Q: The target is a DsrH/TusB family sulfur metabolism protein from Acinetobacter: MSYLYLIQADYVATEHALAQLKRVYQTGDAVVVMGDAVLHAQSFAFDHVYILEHDAQMLKTLPEQAQVISYAGFADLSLTYQHCMRFK

The starting antibody Fv, numbered sequentially along each chain, is: VH: QVHLEESGGGLVKPGGSLRLSCVASGFTFSTQDMSWIRQAPGKGLEWLSYINSDGSTVSNADSMKGRFTISRDNARSSLYLQVHSLRVEDTAVYYCARTFKYVDSFDLSFRHWGQGTLVTVSS VL: QSALTQPPSASGTPGQRVTISCSGSSSNIGSSNVHWYQQLPGTAPKLLIYSNKYLLSGVPDRFSGSRSGTSASLAISGLRSEDEADYYCAAWDDSLDAAVFGTGTKVTVL

Here is the predicted structure of the unmutated complex.
């Protein structure tokens, strides 16, 4: 049973959110990073990392594991996972 | 460190068959989509085939029809390409690649590549 | 026949800007994102630019990409000898139901 993690923390709080995510993340889980948290994108070294297209406009460099998704793509992704956990 | 290692290439006569293998490490193979891409000597890149993480979806280039079969063994972290009825024009370096497919479209990017295995088809 | 056409070569001296075009159609670049691959001599390709403009980790910021209409462009500013390589654009083609690569551009540093 896989989890979708939503990282919505502000820039300063994202380091703490990342530490919490690292403790719970398991194979097959996915991470969506949005808002100012995307400025930490290089630190989210997980197998399935997604960045909302609107927020990805702040980035020049994308981590090798990351994909950029639309809001429609995020909705489709959310239908794939039965459990969701938000980090603020 | 992500690593992909192809093997199984070699010299074969026209009409022959080979099974190409790709062993993956440094990532969770069973959650990742994969592709085969080839490059004829001195030529450009040609996408051949895609397989999703559980093997339920396969997409093949038209040039592959009836002669090449992609498969995977997640327990062995291995990707395969069975090639039949080889022709001289199939001479190429064959690469496996860790593939990201965009969530709501069939937009593929090839994130990590092996170093390739050479198939030479000659009489 | 390739669905994506690139100039066969491009050259410059160290420090110059080199631009590589990728011409496609409505069935590929016009409806899909473009990715760029660098192939250094004797090595496997590597992904350089993802989804039109995003640099992969470790790629110098003197590389840039853009997509407009049915065409895409890769630019290398501040050209260096280590940039000497073959460059390929790639996109999905809806009419071919396939990923397609451009014809490739050899960049030479003079």

A: All structures and binding effects here come from computer prediction, not laboratory measurement.

Q: VL Tyr54, in CDR-L2, rests against target Ala56, Leu62 and Val68. Should I expect Tyr54 to Met to leave binding intact, or change it?

A: Expect a change, much for the worse. No reliable bound arrangement emerges. A flexible methionine probably covers this nonpolar patch less well than a flat ring.

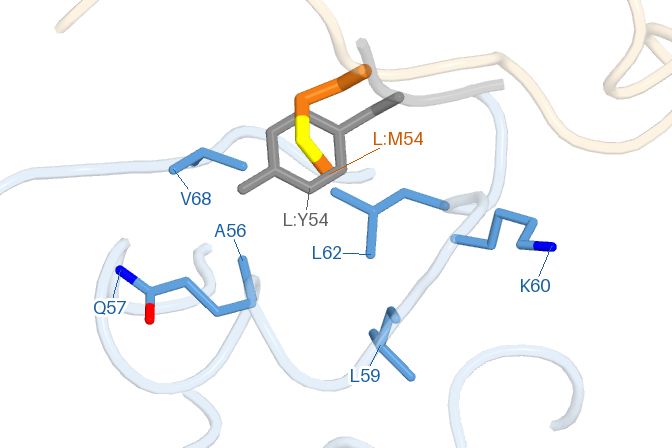
VL Tyr54 to Met near target Ala56, Leu62 and Val68, with the old side chain gray, the new one orange and target residues blue. In every panel, a dashed line is a polar contact in that particular model; some don't hold up in repeat predictions, and the text doesn't count them.

Q: VH Arg111, in CDR-H3, hydrogen-bonds to the backbone of target Glu64 and Ala66. Assume Arg111 to Leu is introduced. Is binding predicted to drop?

A: Yes, steeply, and the Fv's placement becomes uncertain. Leucine's side chain cannot donate hydrogen bonds, which likely costs a grip on the target backbone.

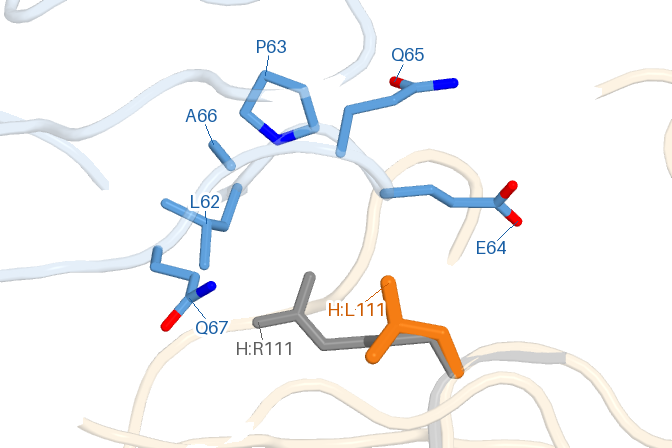
VH Arg111 to Leu, laid onto the earlier design's pose, beside target Glu64 and Ala66.

Q: VH Val103, in CDR-H3, sits against target Tyr50, Ile69 and Gly73. Claim: the Val103 to Ser variant and the working design bind about equally. True or false?

A: False; the variant is predicted to bind far worse, with no dependable complex. Small, polar serine presumably leaves this hydrophobic spot underfilled.

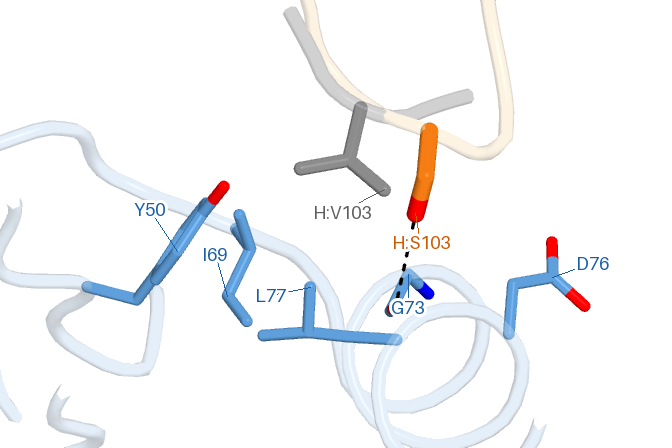
VH Val103 to Ser among target Tyr50, Ile69 and Gly73.

Q: VH Asp104, in CDR-H3, hydrogen-bonds to target Ser70, touches Gly73 and lies near the like-charged Asp76. I'm deciding whether to order Asp104 to Ile. Does it bind better or worse than the working design?

A: Much worse, by prediction, and its docking is unresolved. Losing a polar partner for Ser70, or adding branched bulk, may outweigh any relief from charge repulsion.

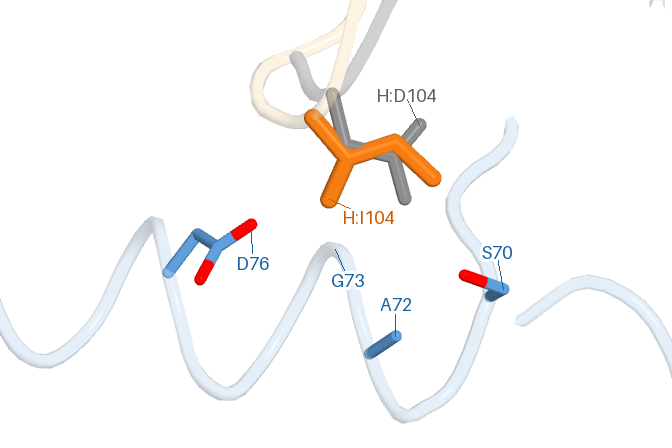
VH Asp104 to Ile near target Ser70, Gly73 and Asp76.

Q: VH Val58, in CDR-H2, has no steady target contact, while VL Tyr54 covers target Ala56, Leu62 and Val68. If Val58 to Ile and Tyr54 to Trp were the only differences, would binding remain the same?

A: No, it is predicted to increase greatly, and this becomes the working design. VH Ile58 stays off the interface. VL Trp54 meets target Ala56, Gln57 and Val68, and VL Tyr50 gains a hydrogen bond to target Gln67. The larger ring may help, but this variant cannot separate the two replacements.

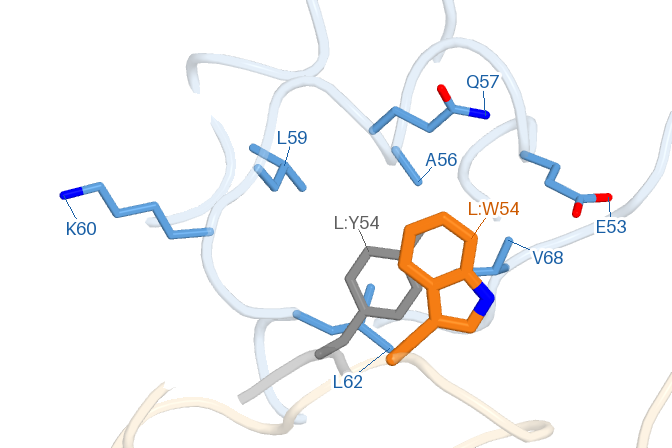
VL Tyr54 to Trp beside target Ala56, Gln57 and Val68.

Q: VL Leu56, in CDR-L2, only grazes the target loop from Thr61 to Glu64. What happens to binding with Leu56 to Met?

A: Predicted binding gets much weaker, with no trustworthy placement. Such light contacts don't explain so large a loss.

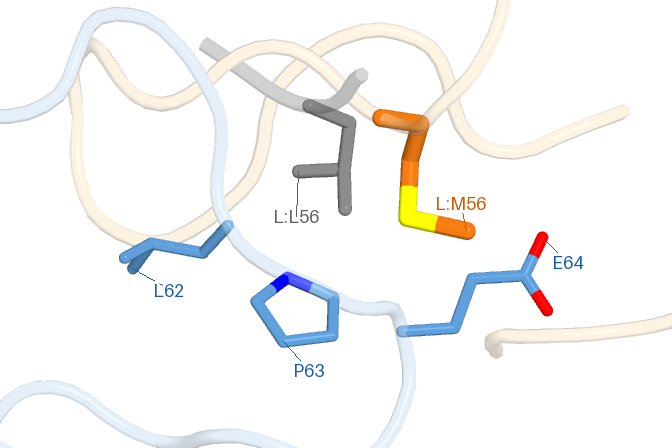
VL Leu56 to Met near target Leu62, Pro63 and Glu64.

Q: VL Trp54 lies against target Ala56, Gln57 and Val68. Should I expect Trp54 to Tyr, keeping VH Ile58, to change binding?

A: Yes, expect it to worsen, so tryptophan stays. Tyrosine trades target Gln57 for Leu62, and VH Tyr102 loses its contacts with target Ile69 and Ser70. In this setting, the larger ring seems to suit how the neighboring CDR-H3 sits.

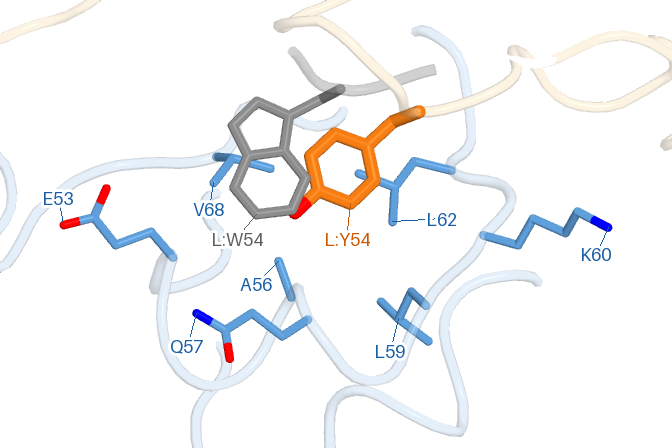
VL Trp54 to Tyr near target Ala56, Gln57, Leu62 and Val68.

Q: VH Tyr102, in CDR-H3, leans on target Ile69 and hydrogen-bonds to the Ser70 backbone. Assume Tyr102 to Gln. Is binding predicted to drop?

A: No, it's predicted to rise, and Gln102 joins the working design. It hydrogen-bonds to target Gln67 and the Val68 backbone, while VL Tyr50 gives up its bond to Gln67. An amide can both donate and accept, which likely suits this target strand.

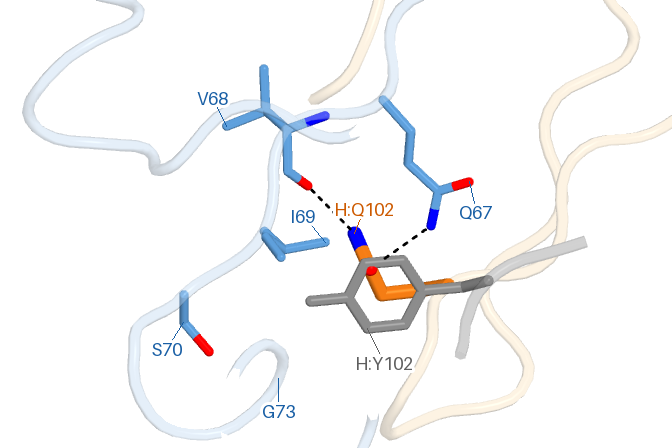
VH Tyr102 to Gln along target Gln67, Val68, Ile69 and Ser70.

Q: VH Phe100, in CDR-H3, contacts target His48 and Gln65. Claim: Phe100 to Tyr binds about as well as the working design. True or false?

A: False; predicted binding is far worse. Tyrosine touches target Gln65 and Gln67 and hydrogen-bonds to the Asp47 backbone. However, VH Thr28 and Arg98 lose backbone bonds with Asp47, and VH Gln102 loses its bond to Gln67. The added hydroxyl appears to displace better interactions.

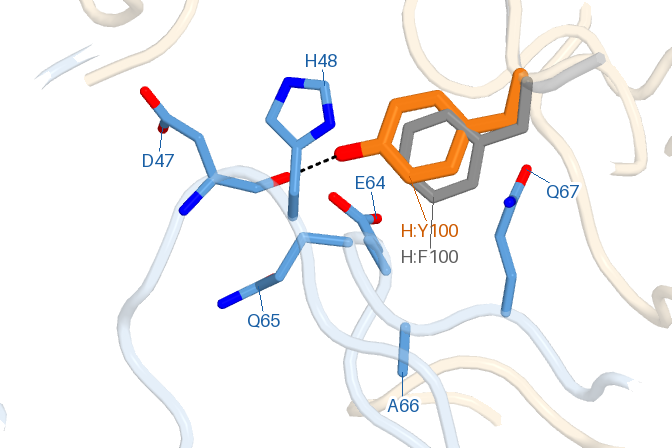
VH Phe100 to Tyr near target Asp47, His48, Gln65 and Gln67.

Q: VH Ser30, in CDR-H1, just brushes target Thr27. If I order Ser30 to Gly, is it better or worse than the working design?

A: Neither; predicted binding is about the same, and serine stays. Glycine makes no lasting contact, suggesting that this peripheral touch matters little.

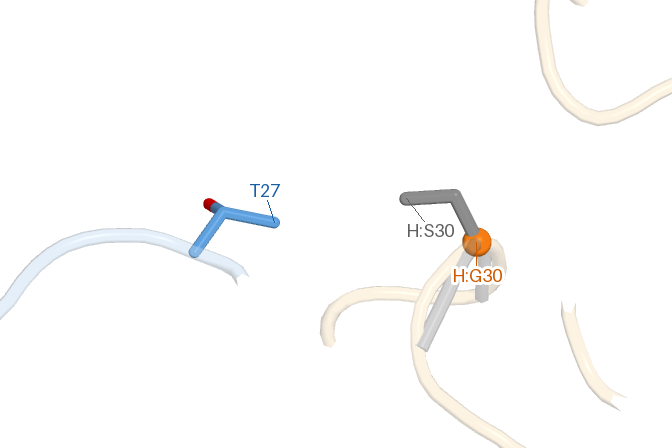
VH Ser30 to Gly near target Thr27.

Q: VL Leu56 now rests on target Glu64. If Leu56 to Tyr were the only difference, would binding remain the same?

A: No, it is predicted to decrease sharply, leaving no credible complex. Given the methionine result, leucine's compact, branched shape may matter, perhaps by supporting CDR-L2.

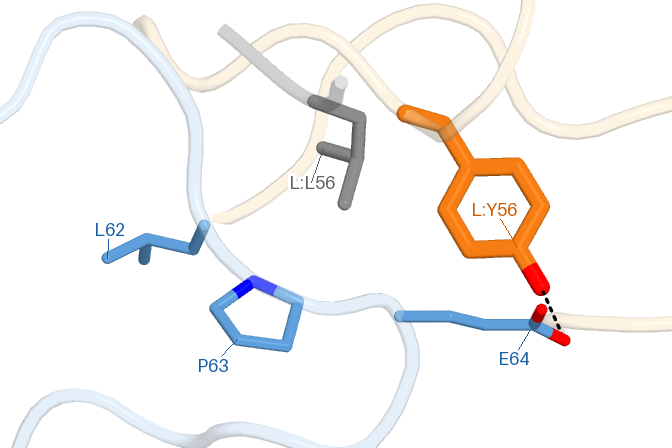
VL Leu56 to Tyr beside target Leu62, Pro63 and Glu64.

Q: VL Leu55, in CDR-L2, forms a backbone-to-backbone hydrogen bond with target Leu62. What happens with Leu55 to Val?

A: Predicted binding is roughly unchanged, and leucine is kept. Valine makes the same bond, so the main chain probably does the work here.

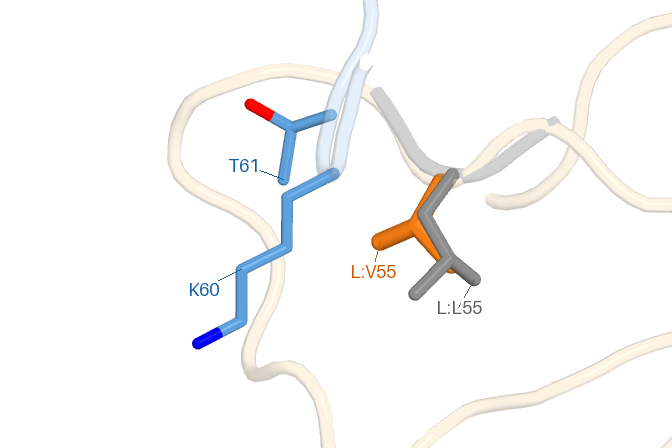
VL Leu55 to Val near target Lys60 and Thr61.

Q: VL Tyr50, a framework residue, lies across target Leu62, Gln67 and Val68. Should I expect Tyr50 to Arg to leave binding intact?

A: No, expect a large loss. Arginine hydrogen-bonds to the target Ala66 backbone but gives up the packing, and VH Thr28 and Arg98 let go of target Asp47. A charge probably fits poorly against Leu62 and Val68.

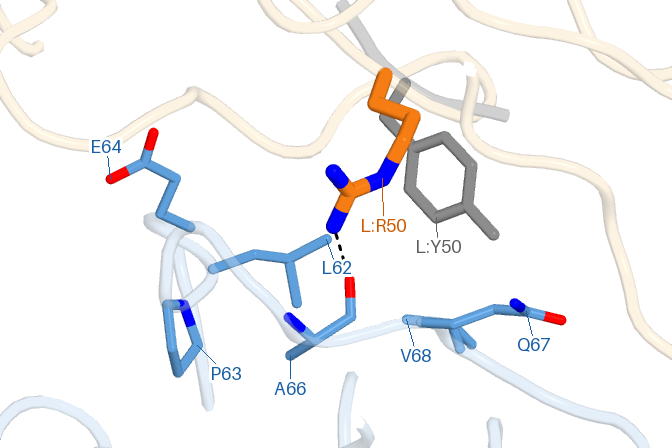
VL Tyr50 to Arg near target Leu62, Ala66, Gln67 and Val68.

Q: VL Trp54 currently touches target Ala56, Gln57, Leu62 and Val68. Assume Trp54 to Tyr, now alongside VH Gln102. Is binding predicted to drop?

A: No, it's predicted to rise, and tyrosine returns to the working design. It keeps all those contacts except Gln57. VL Leu55 gains packing and a backbone bond with target Lys60, while VH Asp104 bonds to target Ser70 and no longer lies close to Asp76. The smaller ring may let both loops settle. The same replacement scored the opposite way with VH Tyr102, so the two positions appear coupled.

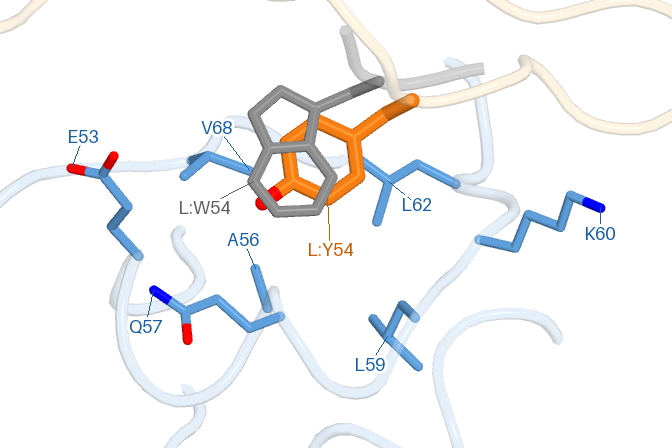
VL Trp54 to Tyr beside target Ala56, Lys60, Leu62 and Val68.

Q: VL Tyr50 covers target Leu62, Gln67 and Val68, also bonding to the Val68 backbone. VL Tyr54 covers target Ala56, Leu62 and Val68. Claim: Tyr50 to Arg with Tyr54 to Glu binds about as well as the working design. True or false?

A: False; it is predicted to bind far worse, without a well-defined complex. Charges likely clash with this nonpolar patch, though the arginine was already harmful alone, so glutamate's share is unknown.

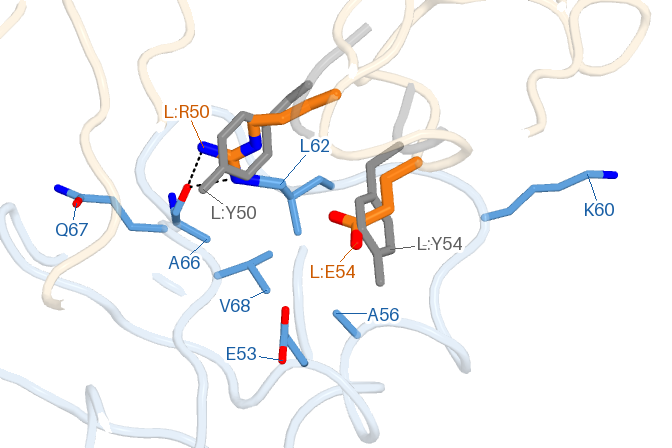
VL Tyr50 to Arg and Tyr54 to Glu near target Ala56, Leu62, Gln67 and Val68.

Q: VH Gln102 hydrogen-bonds to target Gln67 and the Val68 backbone. Would ordering Gln102 to Leu get me better or worse binding?

A: Predicted binding is much worse. Leucine merely skims target Gln67, Val68 and Ile69, and the Fv loses contacts with target Asp47 and His48. Similar size apparently cannot substitute for hydrogen bonding.

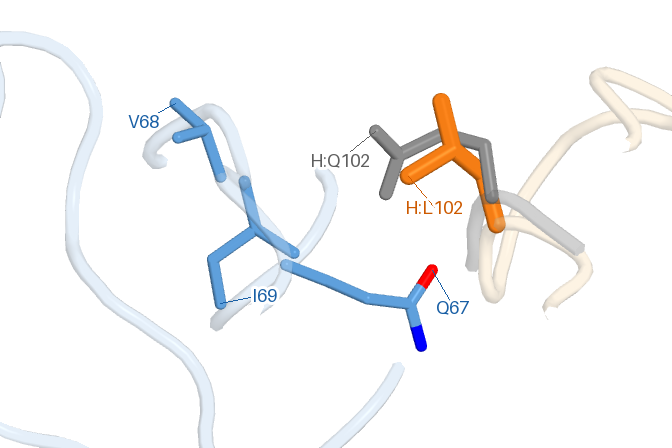
VH Gln102 to Leu along target Gln67, Val68 and Ile69.

Q: VL Tyr50 still contacts target Leu62, Gln67 and Val68, including that backbone bond. If Tyr50 to Ile were the only difference, would binding remain the same?

A: Yes, about the same in the prediction, and tyrosine is retained. Isoleucine touches only target Leu62. Set against arginine, this suggests that nonpolar contact matters more than the ring or its hydroxyl.

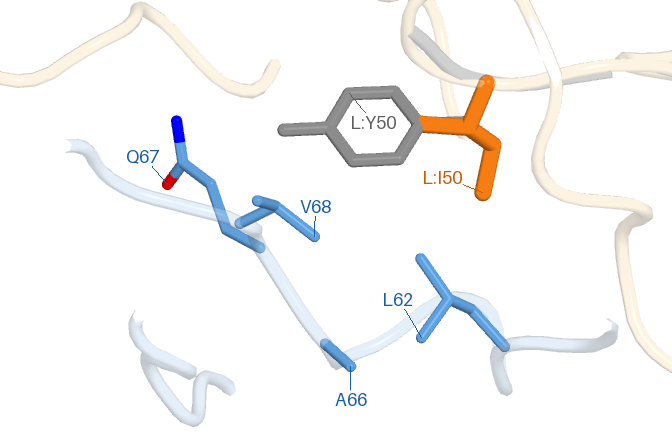
VL Tyr50 to Ile near target Leu62, Gln67 and Val68.

Q: VH Arg111 bonds to the backbone of target Glu64 and Ala66, and VL Tyr54 rests on target Ala56, Leu62 and Val68. What happens with Arg111 to Gln plus Tyr54 to Phe?

A: Predicted binding weakens greatly, and the docking is uncertain. Shorter, neutral glutamine may miss arginine's bonds, consistent with the leucine result, but the lost tyrosine hydroxyl could also contribute.

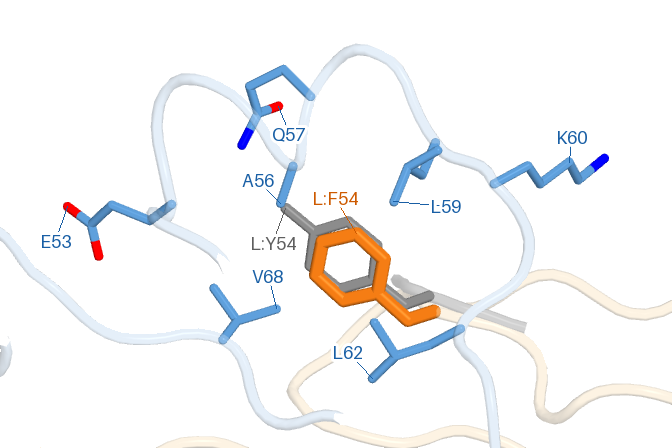
VL Tyr54 to Phe near target Ala56, Leu62 and Val68.

Q: Which design is best overall?

A: The one carrying VH Val58 to Ile and VH Tyr102 to Gln, with VL back at its starting sequence. It has a confidently modelled interface and is predicted to bind far better than the start, though the contacts don't explain what Ile58 contributes.

Its sequence is: VH: QVHLEESGGGLVKPGGSLRLSCVASGFTFSTQDMSWIRQAPGKGLEWLSYINSDGSTISNADSMKGRFTISRDNARSSLYLQVHSLRVEDTAVYYCARTFKQVDSFDLSFRHWGQGTLVTVSS VL: QSALTQPPSASGTPGQRVTISCSGSSSNIGSSNVHWYQQLPGTAPKLLIYSNKYLLSGVPDRFSGSRSGTSASLAISGLRSEDEADYYCAAWDDSLDAAVFGTGTKVTVL

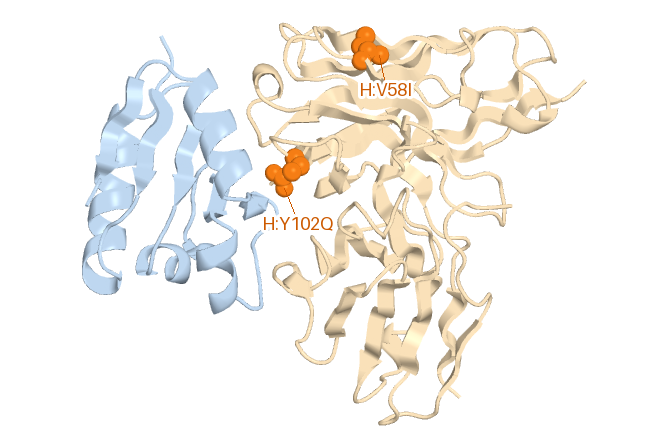
The final complex, with the target pale blue, the binder pale orange and side chains that differ from the start as orange spheres.

Q: What does this target want from a binder?

A: The predictions favor hydrogen bonds along the target stretch from Glu64 to Ser70: arginine at VH 111, glutamine at VH 102 and aspartate at VH 104. Beside these, they favor nonpolar valine at VH 103 and phenylalanine at VH 100, with VH Thr28 and Arg98 holding target Asp47.

Around target Leu62 and Val68, they favor tyrosine or isoleucine at VL 50 and an aromatic ring at VL 54: tyrosine when VH 102 is glutamine, tryptophan when it is tyrosine. VL 56 does best as leucine, while VL 55, bonding through its backbone, also accepts valine.

They disfavor aliphatic replacements for the polar CDR-H3 anchors, serine at VH 103, an added hydroxyl at VH 100, arginine at VL 50, methionine at VL 54, and methionine or tyrosine at VL 56.